# Nanobody edits against a Flavobacterium haem-binding protein

The target is a haem-binding domain-containing protein from Flavobacterium.

Target sequence: MTRKLKKIALVFFLMFVAIQFYQPKQNVSSSFDIGKNFANNYKVPPKILNSLQKACYDCHSNTTKYLWYDYIQPARLFVESHIKNGKEELNFNEFATYSNRKQQSKLEAISREIKSGTMPLSSYTQLHQDAILDETQKQEIISWIEQTINKE

Starting nanobody, numbered sequentially along the chain: QVQLVESGGGLVQAGGSLRLSCAASGSIDGLDSLGWYRQAPGKQRELVAVIDYAGGLEYADSVEGRSTISSDNAKNTVYLQLSSLKPEDTAVYYCNAKLRDLFGGDDYYDYWGQGTQVTVSS

Computed backbone of the complex, before any changes:
Amino acid sequence: MTRKLKKIALVFFLMFVAIQFYQPKQNVSSSFDIGKNFANNYKVPPKILNSLQKACYDCHSNTTKYLWYDYIQPARLFVESHIKNGKEELNFNEFATYSNRKQQSKLEAISREIKSGTMPLSSYTQLHQDAILDETQKQEIISWIEQTINKE
Amino acid sequence: QVQLVESGGGLVQAGGSLRLSCAASGSIDGLDSLGWYRQAPGKQRELVAVIDYAGGLEYADSVEGRSTISSDNAKNTVYLQLSSLKPEDTAVYYCNAKLRDLFGGDDYYDYWGQGTQVTVSS
Repeated sequence: MTRKLKKIALVFFLMFVAIQFYQPKQNVSSSFDIGKNFANNYKVPPKILNSLQKACYDCHSNTTKYLWYDYIQPARLFVESHIKNGKEELNFNEFATYSNRKQQSKLEAISREIKSGTMPLSSYTQLHQDAILDETQKQEIISWIEQTINKE
Repeated sequence: QVQLVESGGGLVQAGGSLRLSCAASGSIDGLDSLGWYRQAPGKQRELVAVIDYAGGLEYADSVEGRSTISSDNAKNTVYLQLSSLKPEDTAVYYCNAKLRDLFGGDDYYDYWGQGTQVTVSS
């Protein structure tokens, strides 16, 4: 039994070491397109933009701010998976390329996901505590979105 | 390593307009912000206009309403349009790029161009 446990531990350790060599391509940008950005097209207030950057932009933009533990597998794989899926659902750097209807739908979705606490994901905030939105930040974002939608 | 080359400086009459260009080359992965600073003779370098990766804009109060930052992604070039130029705008204008250290957390690498002289005559 003890020898069997040592063999199992060795296999997990070797697998852990081996997976560290797999590092998928990072989500980083080498340019900005001001014309496509959410912030520039909606003239997002700096305070709102700062809250969104901390809570959403790591998975919903063309640039992720990586932390050192984001390079350690298996966290590395989970982080890149969330980024890929997040960008497919909503990319703040490409927001103005969406149709007007899609932009409206995405604004409503942002408000809904923040109200319900579905976003930011708990798996993400456990590793990125600065992404946690307090109630004031949530209400400021939600209120700004509602005002923006009503102007249309 | 990033190389920044400014152009578009020169002598301009007060009330005129000028468009500065900053072409970036080299390894620019992790670009966090791009912008323009200026340094007048005998003064400290000051921010003019900066844009970050999220689209956040910061303009100095002295140029707000008279300046617009824009980009051409196909040419890896950022522009600064200055209008209603004043003699006080006379300075060397520097392009700045901040690249995130992809392994260092919140650390940045600052890269600067050589500067381009803007002189506004009265």

All structures and outcomes here are computed rather than measured, so real binding may differ.

## D29R and G104R

The binder's D29, in CDR1, rests against target V28, while G104, in CDR3, has no lasting contact. Changing both to arginine is computed to be favorable, and this variant becomes the baseline.

R29 keeps the V28 contact and hydrogen-bonds to target Q26, whereas R104 only grazes target Y66. Binder F103 and G105 gain backbone hydrogen bonds to target W68 and Y66. Arginine's reach and a better-seated CDR3 could both contribute.

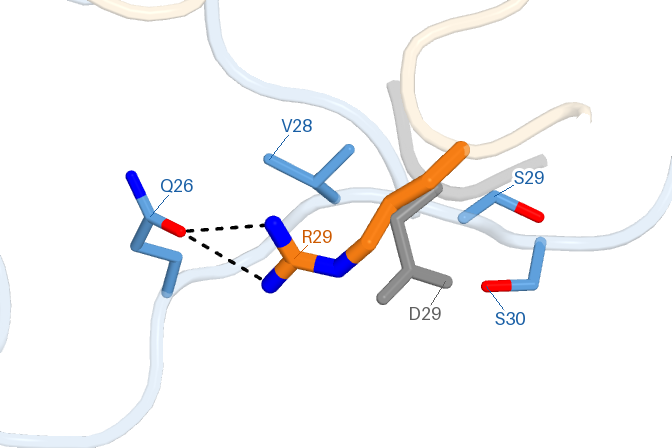
D29R beside target Q26, V28, S29 and S30, with the old side chain gray, the new one orange and target residues blue. Dashes in these pictures mark polar contacts in a single prediction; some don't hold up in repeat predictions, and the text doesn't count them.

## D52E and Y53R

In CDR2, D52 hydrogen-bonds to target Q53. Y53 lies against target Y57 and T63, with its backbone bonded to target N93. The variant is computed to be strongly unfavorable, and the baseline stays.

E52 loses the Q53 bond. R53 trades the tyrosine's contacts for packing on target F32 and a backbone bond to target N37, and distant binder F103 loses its W68 bond. A flexible, charged chain may be a poor replacement for the ring.

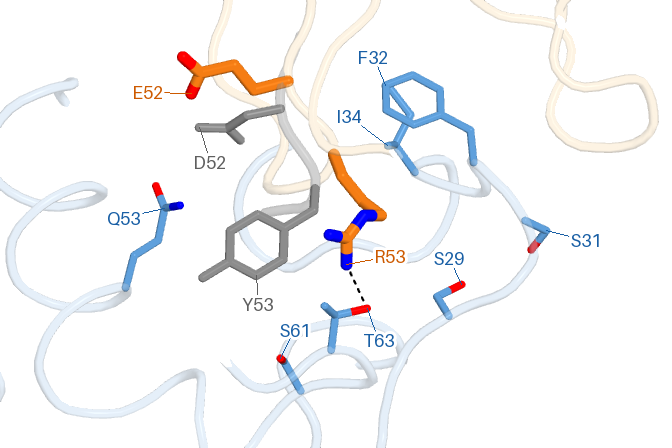
Y53R and D52E among target F32, I34, Q53 and T63.

## I28L and L31I

These CDR1 edits exchange isomers where I28 touches target S30 and L31 touches target F32. The result is computed to be favorable, and both edits carry forward.

L28 makes only glancing contact, but I31 packs against target S31 as well as F32. In the framework, N73 gives up contacts while K75 meets target D33, and N76 touches S31 and forms a backbone bond with F32. The altered branching probably seats the binder better along this target loop.

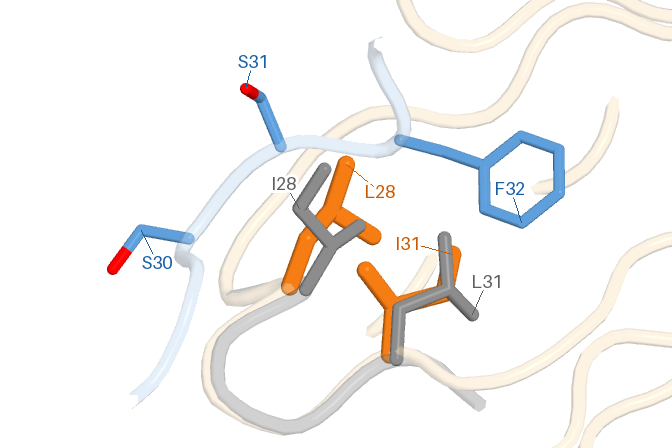
L31I and I28L beside target S30, S31 and F32.

## D52T and L102R

D52 bonds to target Q53, while CDR3's L102 touches target V28 and bonds through its backbone to target Y71. This pair is computed to be neutral and is not kept.

T52 loses the Q53 bond, and R102 retains only the Y71 bond. Binder I31 gains a backbone bond to target S29. Either the lost contacts matter little or this gain offsets them.

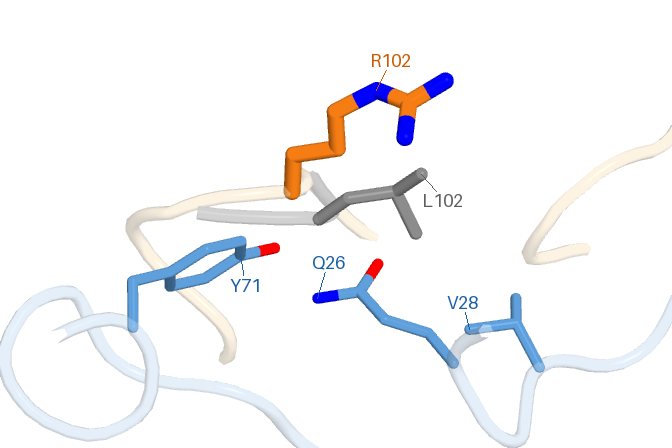
L102R near target Q26, V28 and Y71.

## D52T and R100P

The same edit at the Q53-bonding D52 now accompanies proline in place of R100, which lies against target K65. The computed effect is again neutral, leaving the baseline unchanged.

T52 only brushes target F32 and I34, P100 has no persistent contact, and some packing on target S31 and V28 disappears. Both the Q53 bond and the contact between two positive side chains appear dispensable.

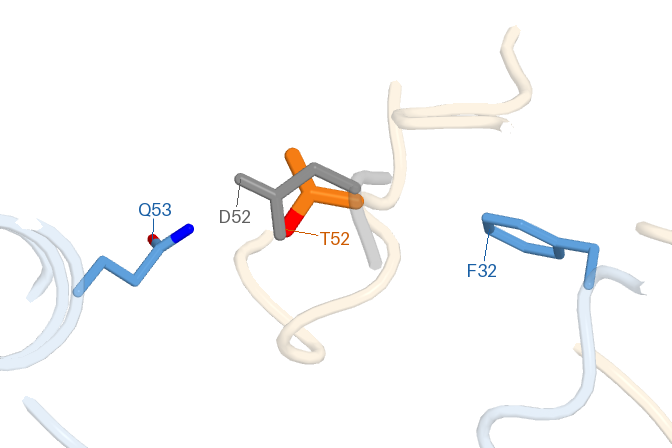
D52T near target F32 and Q53.

## G55S and L102H

CDR2's G55 sits lightly against target N37, A39 and L49, and L102 contacts target V28 and Y71. Editing both is computed to be strongly unfavorable, so neither edit is kept.

The binder cannot be placed reliably, leaving no contacts to interpret. Since arginine was tolerated at 102, suspicion falls on position 55, which may need glycine's small size or backbone freedom.

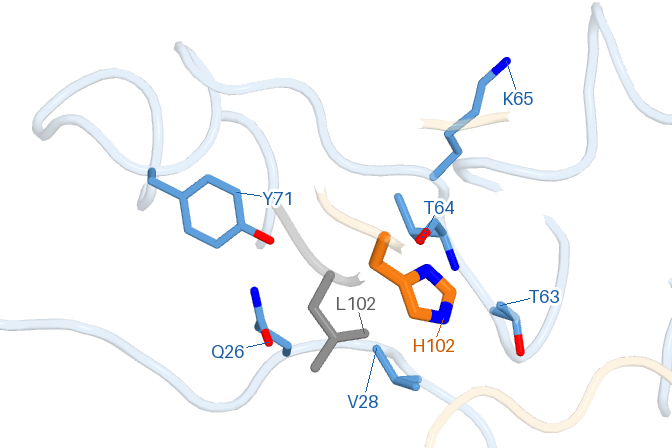
L102H with target Q26, V28, K65 and Y71.

## L34I and G105S

L34, in CDR1, packs against target F32, and G105 shares a backbone hydrogen bond with target Y66. This variant is computed to be unfavorable and is set aside.

I34 still meets F32. S105 touches target K65 and bonds to Y66, but the backbone-to-backbone link is gone. Despite gains elsewhere, binder R29 loses target Q26 and binder Y53 loses target N37. A side chain at 105 may disturb the close backbone approach, though I34 could also be responsible.

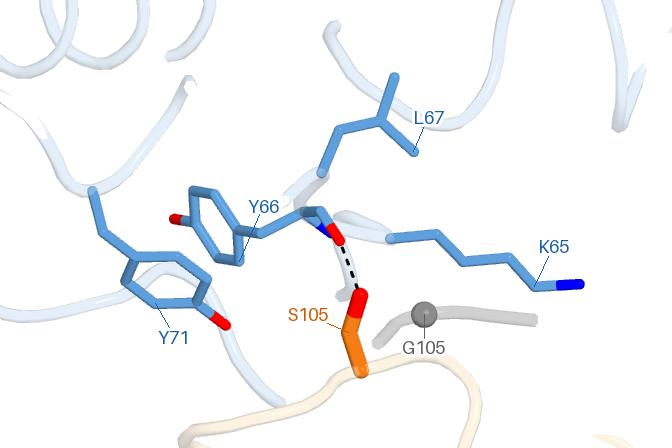
G105S beside target K65, Y66, L67 and Y71.

## G30K and L34Y

G30 pairs its backbone with target S29, and L34 rests on target F32. The two larger residues are computed to be strongly unfavorable, and the baseline holds.

The binder shifts. K30 bonds to target Y71 instead of S29, Y34 stays on F32, and binder D32 gains a salt bridge to target K65. Binder R29, I31 and I51 all lose contacts, suggesting that the extra bulk displaces a snugly fitted CDR1.

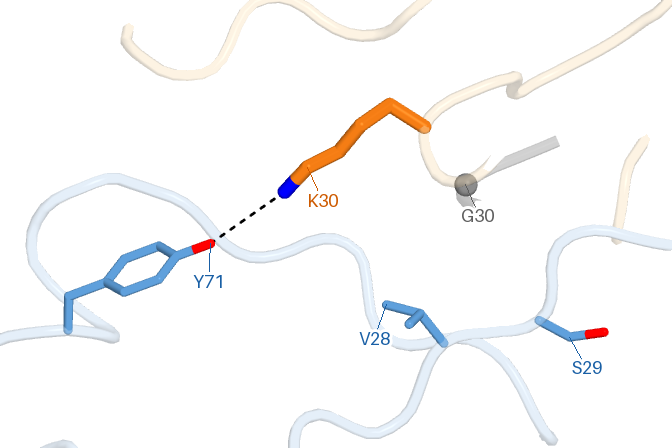
G30K with target V28, S29 and Y71.

## D52F and G105K

These edits replace D52, the partner of target Q53, and G105, the backbone partner of target Y66. Together they are computed to be strongly unfavorable and are discarded.

F52 scarcely reaches target F32 and I34, while K105 leans on target L67 without the Y66 bond. Losing Q53 was tolerated with threonine, so phenylalanine's bulk or the broken backbone pairing is the likelier cause.

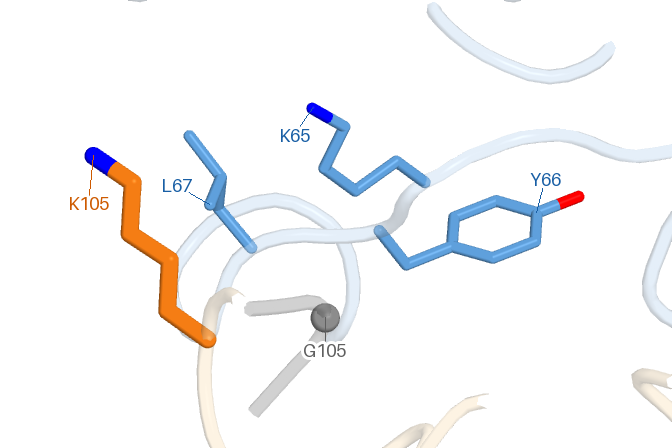
G105K beside target K65, Y66 and L67.

## D52N and Y53F

D52 bonds to target Q53. In the current baseline, Y53 touches target S29, N62, T63 and N93, with a backbone bond to target N37. Removing the charge from one and the hydroxyl from the other is computed to be favorable, giving a new baseline.

N52 preserves the Q53 bond. F53 packs against target F32, T63 and N93, and its backbone bonds to both N37 and N93. The less polar ring plausibly settles better beside F32, although the edits' shares cannot be separated.

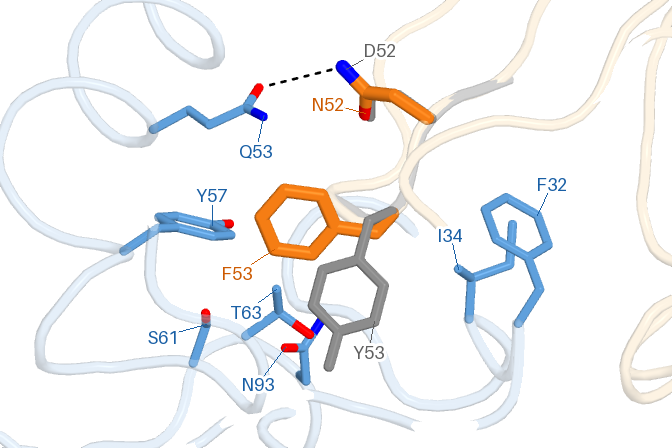
Y53F and D52N among target F32, Q53, T63 and N93.

## I31V and F53R

I31 covers target S31 and F32, while F53 contacts target F32, T63, N37 and N93. The combination is computed to be strongly unfavorable and is not retained.

The binder moves, and the shorter V31 keeps only F32. R53 still touches F32 and T63 but bonds to the backbone of target S29 and S31 instead of N37 and N93. Binder G30 loses its S29 bond. This second setback involving R53 supports a preference for an aromatic ring.

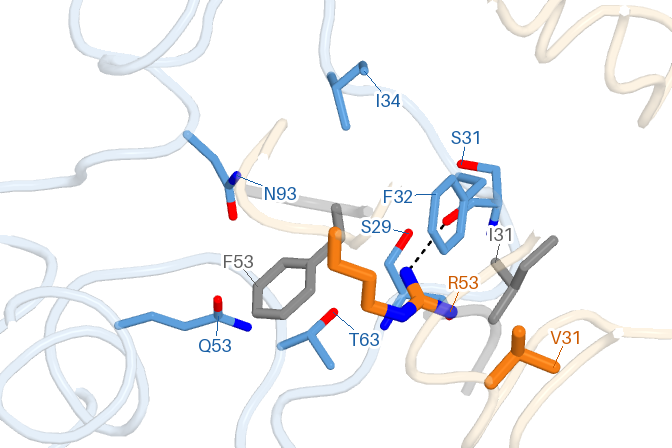
F53R and I31V among target S29, S31, F32, T63 and N93.

## L28Y and S33T

Both CDR1 residues make faint contact, L28 with target S29 and S30, and S33 with target F32. Enlarging them is computed to be strongly unfavorable, so the baseline stands.

Y28 packs against target S30 and S31, while T33 stays marginal. Binder I31 and K75 lose S31, and binder A54 loses its backbone bond to target N37. The tyrosine may crowd out more useful contacts.

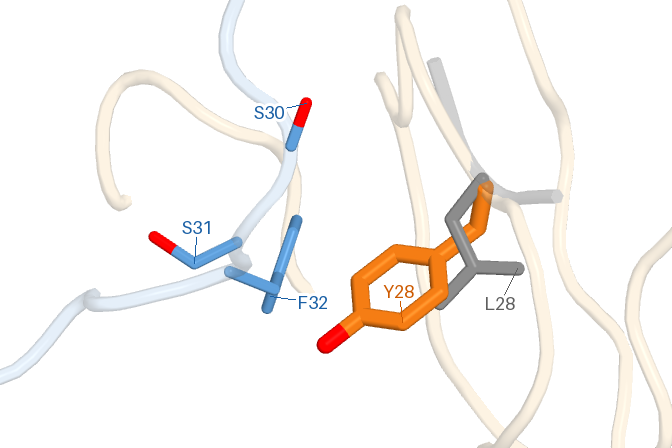
L28Y beside target S30, S31 and F32.

## G55Q and F103G

G55 skims target N37, A39 and L49. F103 packs against target W68 and Y71 and pairs its backbone with W68. This variant is computed to be strongly unfavorable and is dropped.

No dependable binding arrangement emerges. Adding bulk at 55 and removing the ring at 103 are both plausible causes.

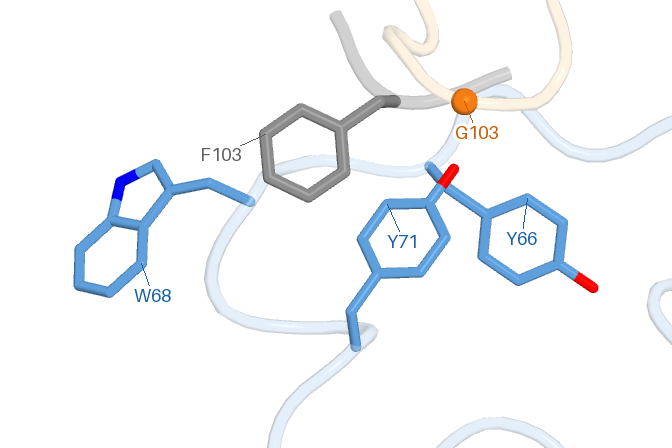
F103G with target Y66, W68 and Y71.

## D101N and R104H

CDR3's D101 and R104 each just graze target Y66. Their replacement is computed to be neutral, and the baseline is retained.

N101 has no regular contact, and H104 remains peripheral. Neither charge seems essential, at least when the two are removed together.

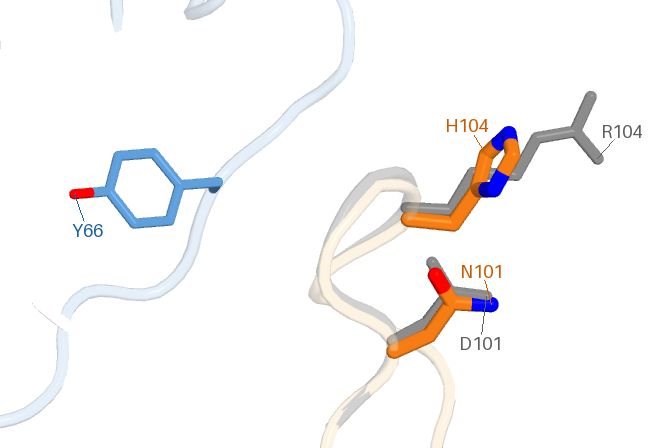
R104H and D101N near target Y66.

## L28T and L102T

L28 brushes target S29 and S30, while L102 touches target V28 and bonds to target Y71. The two threonines are computed to be unfavorable and are not adopted.

T28 bonds to the backbone of S30, but binder I31 loses target S31. T102 keeps only the Y71 bond, as the tolerated arginine did, which tentatively points to position 28.

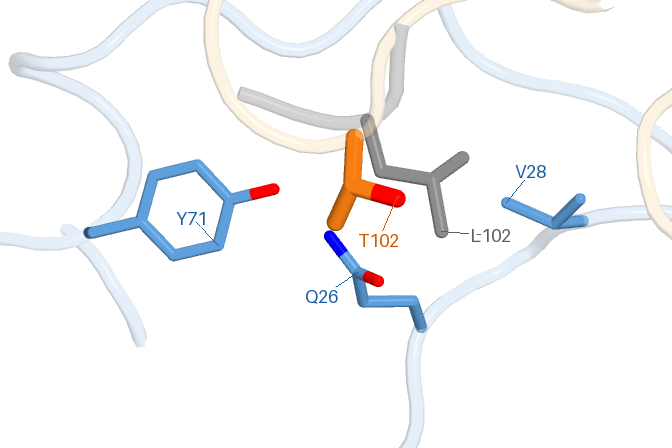
L102T near target Q26, V28 and Y71.

## L28Q and F103M

L28 lightly touches target S29 and S30, and F103 lies against target W68 and Y71. The computed effect is unfavorable, so the baseline remains.

Q28 packs on target S31, while binder K75 and N76 lose that contact and N76 loses its backbone pairing with target F32. M103 keeps the backbone bond to W68 but packs only on Y71. Disturbed framework contacts and reduced aromatic packing may both contribute.

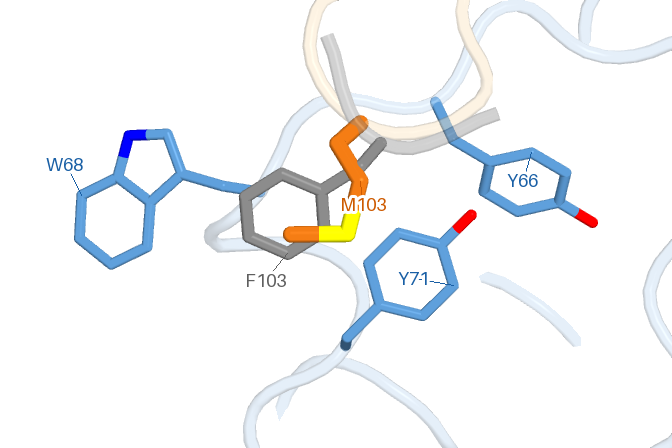
F103M beside target Y66, W68 and Y71.

## The resulting design

The best design carries I28L, D29R, L31I, D52N, Y53F and G104R. It is computed to be far more favorable than the start, with a confidently predicted interface.

Final sequence: QVQLVESGGGLVQAGGSLRLSCAASGSLRGIDSLGWYRQAPGKQRELVAVINFAGGLEYADSVEGRSTISSDNAKNTVYLQLSSLKPEDTAVYYCNAKLRDLFRGDDYYDYWGQGTQVTVSS

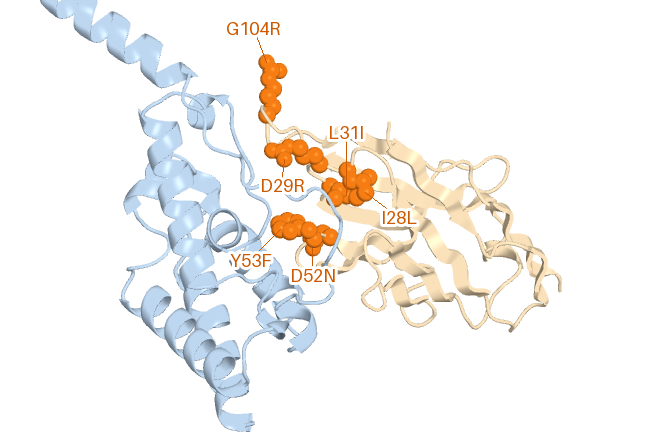
The final complex, with the target pale blue, the binder pale orange and side chains that differ from the start as orange spheres.

## What this target wants

The predictions favor nonpolar side chains around target F32, supplied by binder I31, L34, I51 and F53, with framework N76 bonding to its backbone. Binder R29 suits target Q26 and V28, and a small polar residue at binder position 52 suits target Q53. In CDR3, aromatic F103 packs against target W68 and Y71, and D106 forms a salt bridge with target K65.

Backbone hydrogen bonds also carry the modelled interface: binder G30 to target S29, F53 and A54 to target N37, and L102, F103 and G105 to target Y71, W68 and Y66, respectively. Binder positions 100, 101 and 104 look more permissive.

The predictions favor keeping glycine at binder positions 30, 55 and 105, and avoiding arginine at 53, long or bulky residues at 52, and polar or aromatic residues at 28. Because every variant changes two residues, these preferences remain inferences.